# Substitutions in a minibinder against a DUF4160 protein

The target was a DUF4160 domain-containing protein from Bacteroidota.

Target sequence: MPTLKIIDSIKVDVYSREHPPPHFHAIYAEYEELIEIETLATYAGSLPRAQRNKVIEWAKTRQYFLMGNFNRLNPGL

Starting binder sequence: MSEEKLKKLSPKEQIKEIILDMIDDMVKESDKTRKELEAKAKKLGSKKLLKMIRRIFMELAVIFTDMIQAVRSQ

Folding the sequences together gives this model.
Amino acid sequence: MPTLKIIDSIKVDVYSREHPPPHFHAIYAEYEELIEIETLATYAGSLPRAQRNKVIEWAKTRQYFLMGNFNRLNPGL
Amino acid sequence: MSEEKLKKLSPKEQIKEIILDMIDDMVKESDKTRKELEAKAKKLGSKKLLKMIRRIFMELAVIFTDMIQAVRSQ
């Protein structure tokens, strides 16, 4: 349900009941990185470099889409 | 998705992937348009227009997500 995009087996998810700062999850095999939406900086975890680069390149032009999803799922800021 | 990977999917999954790719293209184009419109509103010094633009494109993000989830749930 929360998967917004799959990039070469990398799942991009946004979840409910999460705290600011607004972030999304990128999941690849056993790896998971939480990425701040506004800065695209690592919030927690890590991906292998190649996979992280693909996620960031996709996210650069979709930050408002990601933010809209975080705000919808995490109201009350 | 590459054409080669797409051909390995069932006909149903191929249709779903084409639709998802179209929606993703729309998300990308929406972001470009929003940036252009915000720049214009800022140049006019209109906080009212800027607020309207931001509201509209946040609503659009929700619509895109609903379409994506509807396709994935099939």
């Amino acid at each position: 349900m929360p998967t917004l995009k799959i990039i070469d087996s990398i799942k991009v998810d946004v979840y409910s009941r999460e705290h600011p700062p607004p972030h999304f999850h990128a999941i690849y095999a056993e790896y998971e990185e939480l990425i701040e939406i506004e800065t695209l900086a690592t919030y927690a975890g890590s991906l292998p470099r190649a996979q992280r680069n693909k996620v960031i390149e996709w996210a650069k032009t979709r930050q408002y889409f990601l933010m809209g999803n975080f705000n919808r799922l995490n109201p009350g800021l | 998705m590459s054409e080669e990977k797409l051909k390995k999917l069932s006909p149903k999954e191929q249709i779903k992937e084409i639709i998802l790719d179209m929606i993703d293209d729309m998300v990308k184009e929406s972001d470009k348009t929003r940036k252009e419109l915000e720049a214009k509103a800022k140049k006019l010094g209109s906080k009212k227009l800027l607020k309207m633009i931001r509201r509209i494109f946040m609503e659009l993000a929700v619509i895109f997500t609903d379409m994506i989830q509807a396709v994935r749930s099939q």

Every structure and binding outcome described here came from computation, not from experiment.

## K5E

All told, the K5E variant was predicted to bind about as well as the starting design, which remained the incumbent. In the binder's first helix, Lys5 only grazed target Asp8. Glutamate put a like charge near that residue, apparently too far toward the edge of the interface to matter.

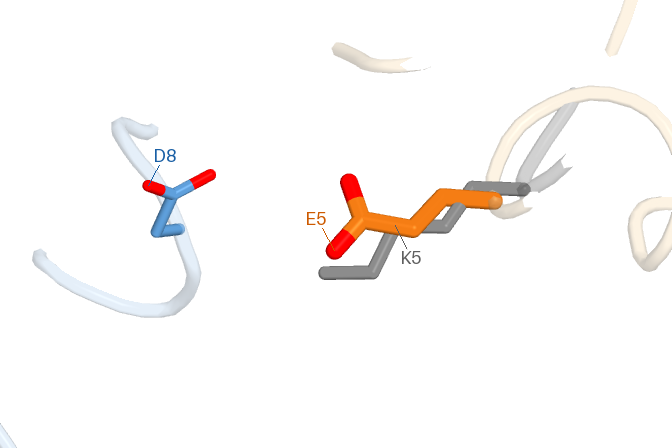
K5E beside target Asp8, with the old side chain in gray, the new one in orange and the target in blue. Dashes in these pictures mark polar contacts in a single prediction; the description keeps to bonds found in a majority of the models.

## A61G

Here is what A61G did in the model: it left affinity about unchanged, and it was not kept. Ala61, in the binder's third helix, rested against target Phe65, which glycine hardly reached. Binder Glu38 and Arg54 gained hydrogen bonds to target Tyr64 while binder Phe57 lost its packing there, so gains and losses may have balanced.

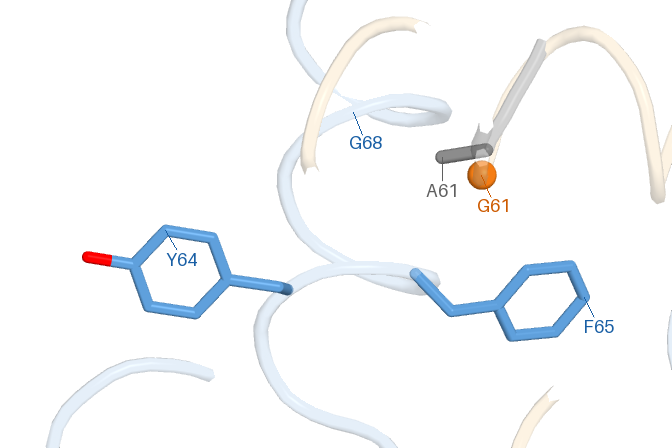
A61G with target Tyr64, Phe65 and Gly68.

## K28E+R54E+A61S

With K28E+R54E+A61S in place, predicted binding was stronger than for the incumbent, and all three substitutions were carried forward. In the binder's second helix, Lys28 had lain against target Arg62, another positive residue. Glu28 formed a salt bridge with it and a hydrogen bond to target Thr61.

In the third helix, Glu54 gave up most of arginine's contact with target Tyr64, and Ser61 hydrogen-bonded to target Arg72. The new charge pair was a plausible source of the gain, but the three effects could not be separated.

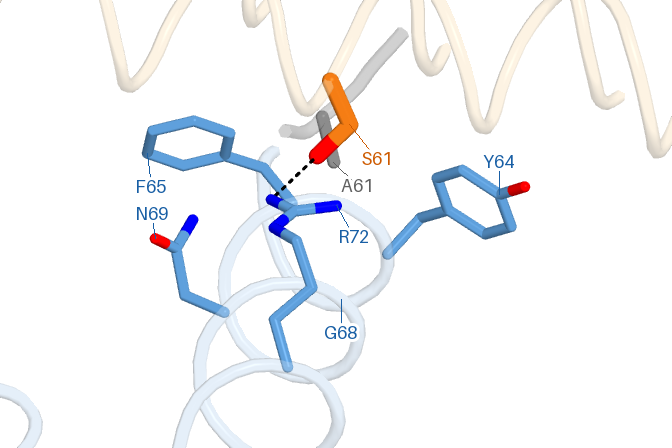
A61S with target Tyr64, Phe65, Gly68, Asn69 and Arg72.

## R34G

Scoring R34G suggested better binding, and this design became the incumbent. Arg34, in the binder's second helix, had leaned on target Tyr64, whereas glycine made a backbone hydrogen bond to it. Nearby, binder Asp31 gained hydrogen bonds to the backbone of target Gln63 and Tyr64. Removing the long side chain may have let this stretch of helix settle closer.

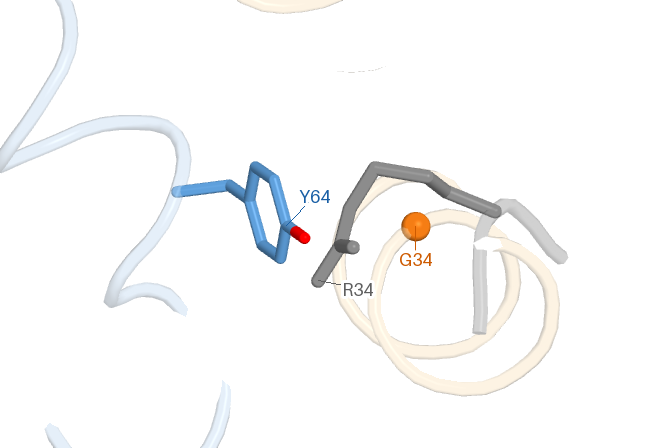
R34G beside target Tyr64.

## E38K

For the E38K variant, predicted affinity fell relative to the incumbent. Binder Glu38, one turn beyond Gly34, hydrogen-bonded to target Tyr64, while lysine made only a glancing contact. A carboxylate can accept a hydrogen bond from a tyrosine hydroxyl and lysine's charged amine cannot, which probably explained the loss.

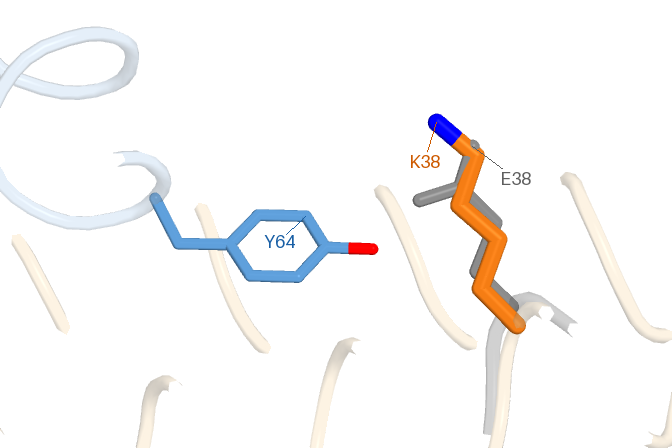
E38K beside target Tyr64.

## S61G

With S61G introduced, the binder's computed affinity rose, making this design the incumbent. Serine had sat against target Phe65 and Gly68. Glycine instead formed a backbone hydrogen bond to target Asn69, and binder Glu54 and Met58 gained packing against target Tyr64.

Glycine had offered no advantage over alanine in the starting design, so the benefit may have come from removing serine or depended on the intervening substitutions.

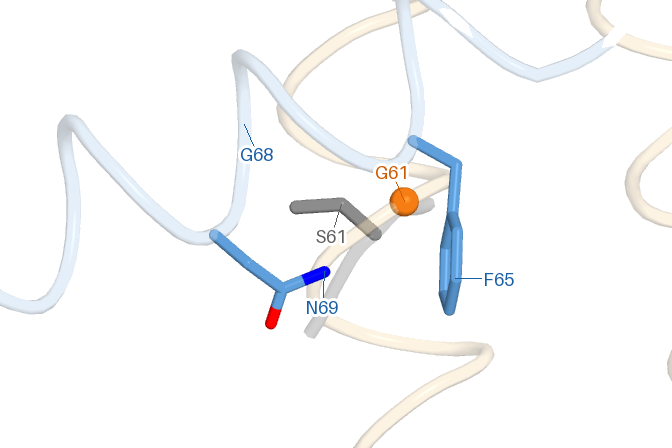
S61G with target Phe65, Gly68 and Asn69.

## D24K

All told, the D24K variant was predicted to bind far more weakly than the incumbent. Asp24, in the binder's second helix, formed salt bridges with target Lys5 and Arg62 and a hydrogen bond to target Trp58. Lysine lost this network and merely brushed Arg62. Bringing a positive charge toward two others probably added repulsion.

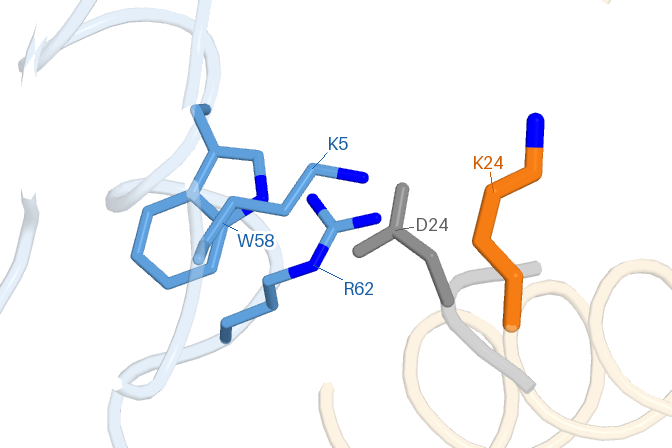
D24K with target Lys5, Trp58 and Arg62.

## M58T

Here is what M58T did to the binder: it lowered predicted affinity. Met58, in the third helix, lay across target Tyr64, Met67 and Gly68. Threonine touched the same residues, but contacts elsewhere disappeared, including the hydrogen bonds from binder Asp24 to target Trp58 and from binder Gly61 to target Asn69. The shorter, branched side chain may have changed how the helices sat.

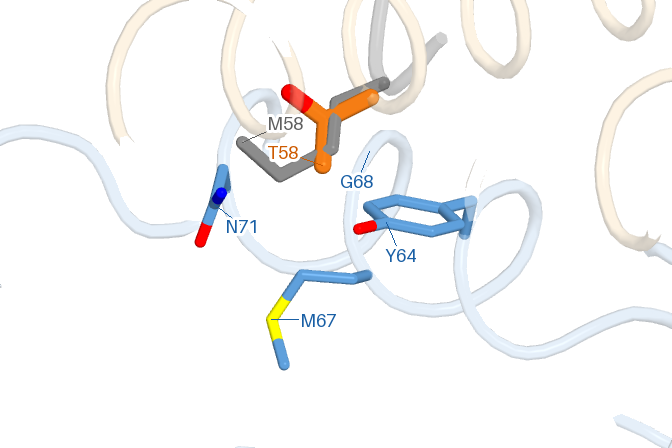
M58T with target Tyr64, Met67, Gly68 and Asn71.

## D24M

With D24M in place, modelled binding was much weaker than for the incumbent. Methionine nestled against target Trp58 and Phe65 but could not reproduce aspartate's salt bridges to target Lys5 and Arg62. Hydrophobic contact appeared to be a poor exchange for charge pairing here.

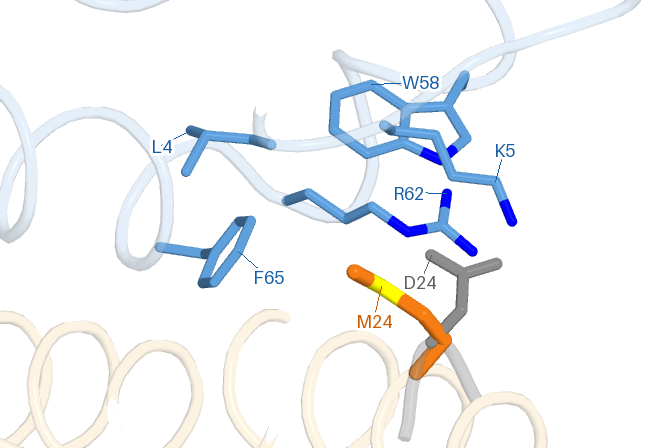
D24M with target Leu4, Lys5, Trp58, Arg62 and Phe65.

## D24F

Scoring D24F suggested poorer binding, so the binder retained Asp24. Phenylalanine contacted target Lys5, Trp58 and Phe65, again without the salt bridges or hydrogen bond. Its broad ring may have recovered enough packing to make the penalty smaller than with lysine or methionine.

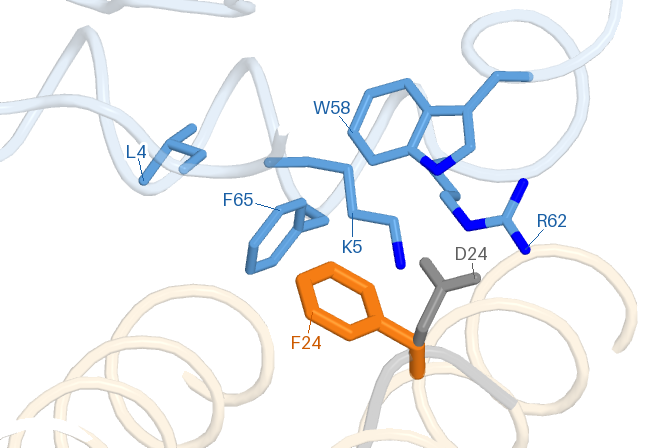
D24F with target Leu4, Lys5, Trp58, Arg62 and Phe65.

## M58S

For the M58S variant, computed affinity fell far below the incumbent's. Serine scarcely reached target Tyr64, Met67 and Gly68, the patch that methionine covered. The order of methionine, then threonine, then serine suggested that this position depended on nonpolar bulk and reach.

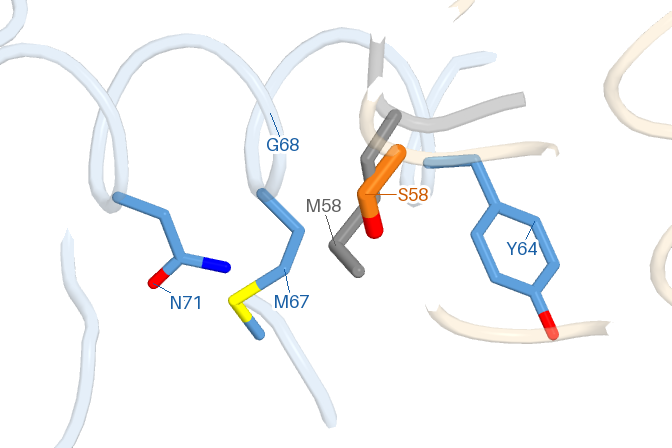
M58S with target Tyr64, Met67, Gly68 and Asn71.

## Q69E

With Q69E introduced, predicted affinity held steady, and the incumbent stayed. Gln69, late in the binder's third helix, skimmed target Pro2, while glutamate rested against target Met1. Trading contacts at the tip of the target chain seemed to matter little.

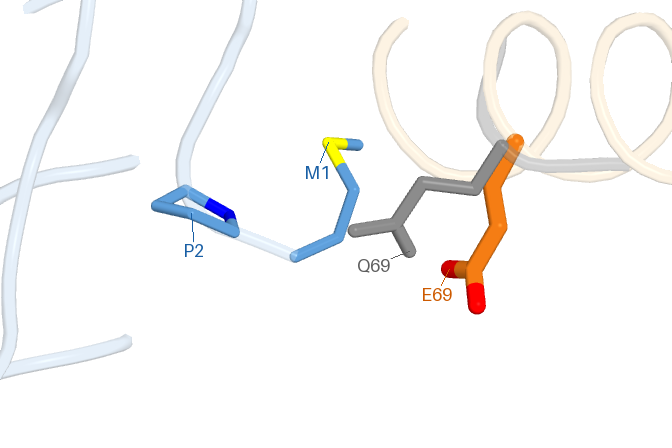
Q69E with target Met1 and Pro2.

## E28T+G34M+E38W

All told, the E28T+G34M+E38W variant bound far more weakly than the incumbent in the model. Along the binder's second helix, Thr28 replaced the salt bridge to target Arg62 with a hydrogen bond. Met34 pressed against target Tyr64, while Trp38 lost glutamate's hydrogen bond to that tyrosine and found no lasting partner. Losing Glu38 had been costly before, but no single substitution could be blamed here.

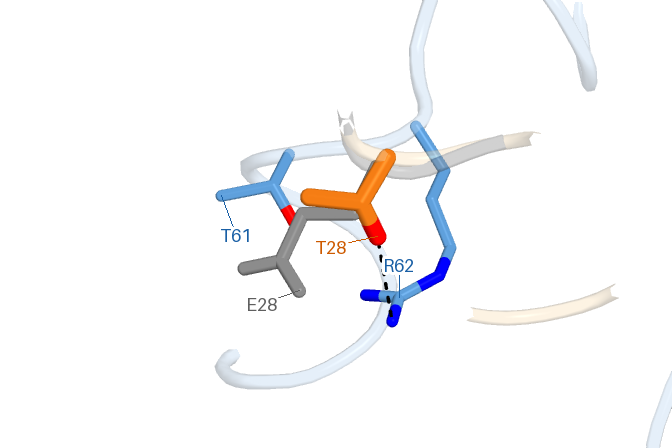
E28T with target Thr61 and Arg62.

## D21E

Here is what D21E did: it kept predicted affinity about the same, and it was not adopted. Binder Asp21, one turn before Asp24, had only slight contact with target Lys5, and glutamate made no consistent contact. This position seemed to contribute little in the incumbent.

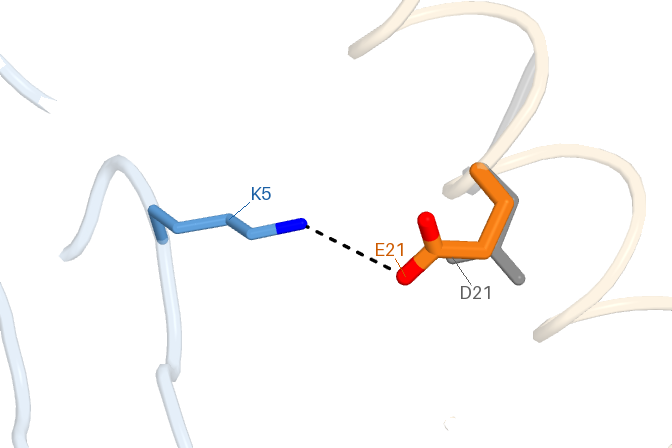
D21E near target Lys5.

## E28Y

With E28Y in place, computed binding was about the same as for the incumbent, which kept Glu28. Tyrosine preserved the packing against target Thr61 and Arg62 but lost the salt bridge. Either the ring compensated, as aromatic groups can beside arginine, or that bridge was worth less than it looked.

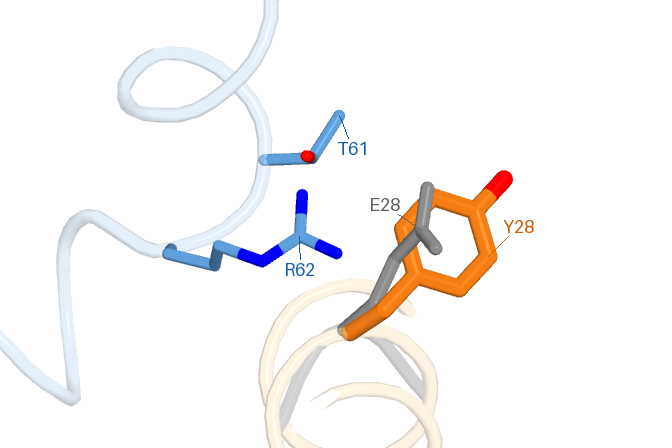
E28Y with target Thr61 and Arg62.

## D31G

Scoring D31G suggested essentially unchanged binding, and the incumbent stood. Binder Asp31 had packed against target Thr61 and Arg62 and hydrogen-bonded to the backbone of target Arg62, Gln63 and Tyr64. Glycine only grazed Thr61, although binder Lys32 gained contact there. The contacts did not explain why losing so much cost so little.

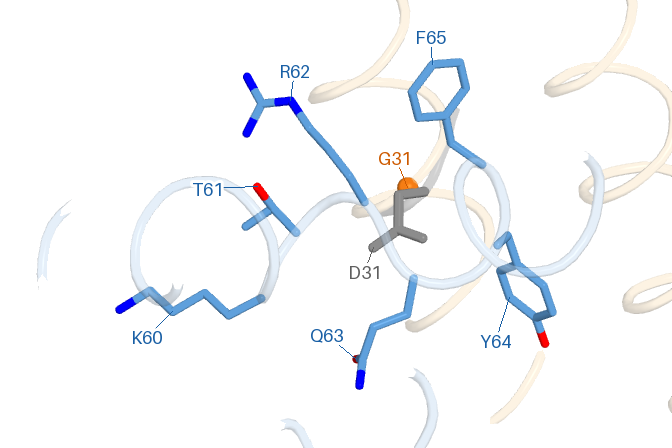
D31G with the target stretch from Lys60 to Phe65.

## D31L+I53M+V62N

For the D31L+I53M+V62N variant, predicted affinity fell steeply relative to the incumbent. Binder Leu31 touched target Thr61 and Tyr64 without aspartate's hydrogen bonds, and binder Lys35 lost its bonds to target Lys60 and Gln63. In the third helix, Met53 lost isoleucine's faint contact with Tyr64. Asn62 gave up valine's packing against target Gly68 but added a backbone hydrogen bond to target Arg72.

Since D31G had been tolerated, the absence of aspartate alone was an unlikely cause. Leucine's bulk or the other two substitutions may have been responsible.

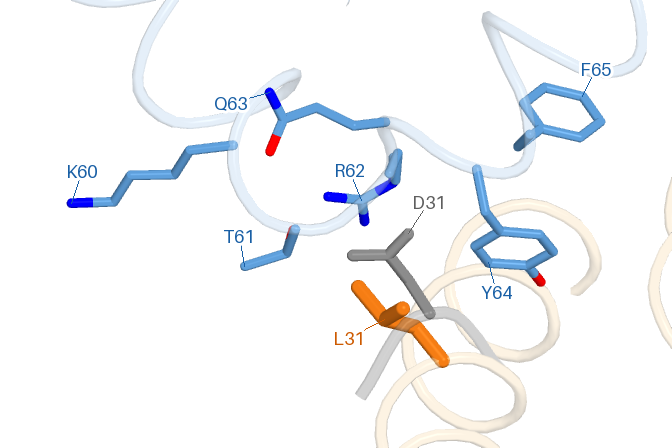
D31L with the target stretch from Lys60 to Phe65.

## K5E+E54R+G61A

With K5E+E54R+G61A introduced, modelled affinity held steady, and none of the three was kept. Binder position 5 had no lasting target contact before or after, and position 54 lay against target Tyr64 with either charge. Binder Ala61 exchanged glycine's backbone bond to target Asn69 for packing against target Phe65 and Gly68. This agreed with the neutral K5E and A61G results, although opposing effects could have cancelled.

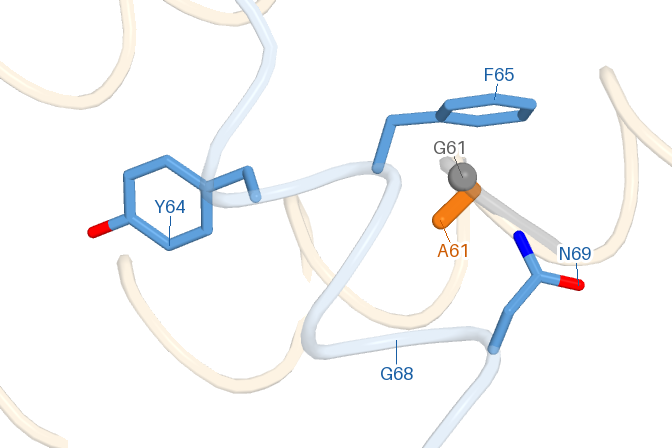
G61A with target Tyr64, Phe65, Gly68 and Asn69.

## G34I

All told, the G34I variant was expected to bind more weakly than the incumbent. Isoleucine packed against target Tyr64, which glycine now hardly touched. However, binder Asp31 lost its bond to the backbone of target Arg62, and binder Lys35 lost its hold on target Gln63. As with the original arginine, bulk at position 34 may have hindered neighbouring contacts.

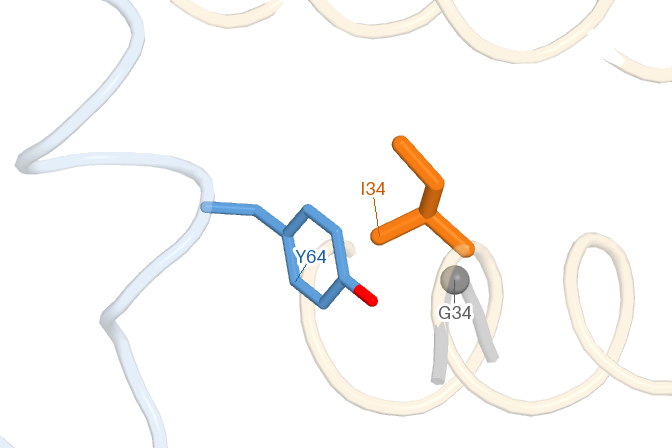
G34I beside target Tyr64.

## K28E+R34G+R54E+A61G

The best design was the incumbent established by S61G. It differed from the start by K28E+R34G+R54E+A61G and was predicted to bind far more strongly, with a confidently modelled interface.

Final binder sequence: MSEEKLKKLSPKEQIKEIILDMIDDMVEESDKTGKELEAKAKKLGSKKLLKMIERIFMELGVIFTDMIQAVRSQ

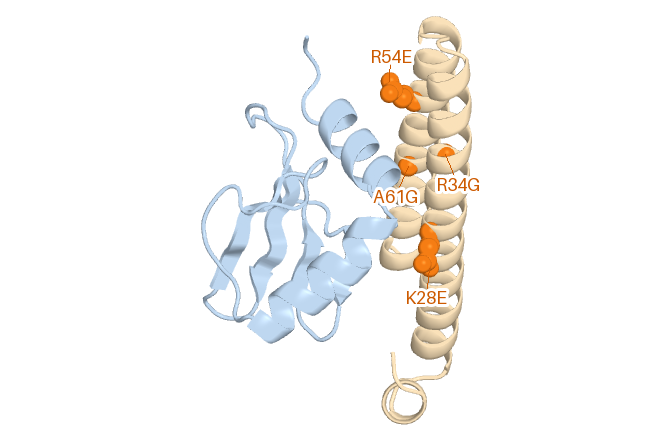
The final complex, with the target in pale blue, the binder in pale orange and the side chains that differ from the start as orange spheres.

## What this target wants from a binder

The predictions favored a binder whose second and third helices met the target around Arg62, Tyr64 and Phe65. The clearest preference was for binder Asp24, whose negative charge paired with target Lys5 and Arg62. They also favored a long nonpolar side chain at binder position 58, a hydrogen-bond acceptor such as Glu38 facing target Tyr64, and glycine at position 34. At position 61, glycine did better than serine, and alanine appeared comparable to glycine.

Binder Val27, Phe64 and Ile68 surrounded target Phe65, binder Phe57 met target Tyr64, and binder Thr65 bonded to target Asn69, but none of these was varied. Binder position 28 accepted glutamate or tyrosine, position 31 tolerated glycine, and the substitutions tried at 5, 21 and 69 made little difference.

The predictions disfavored a positive or hydrophobic residue at binder position 24, a short polar one at 58, lysine at 38 and bulk at 34.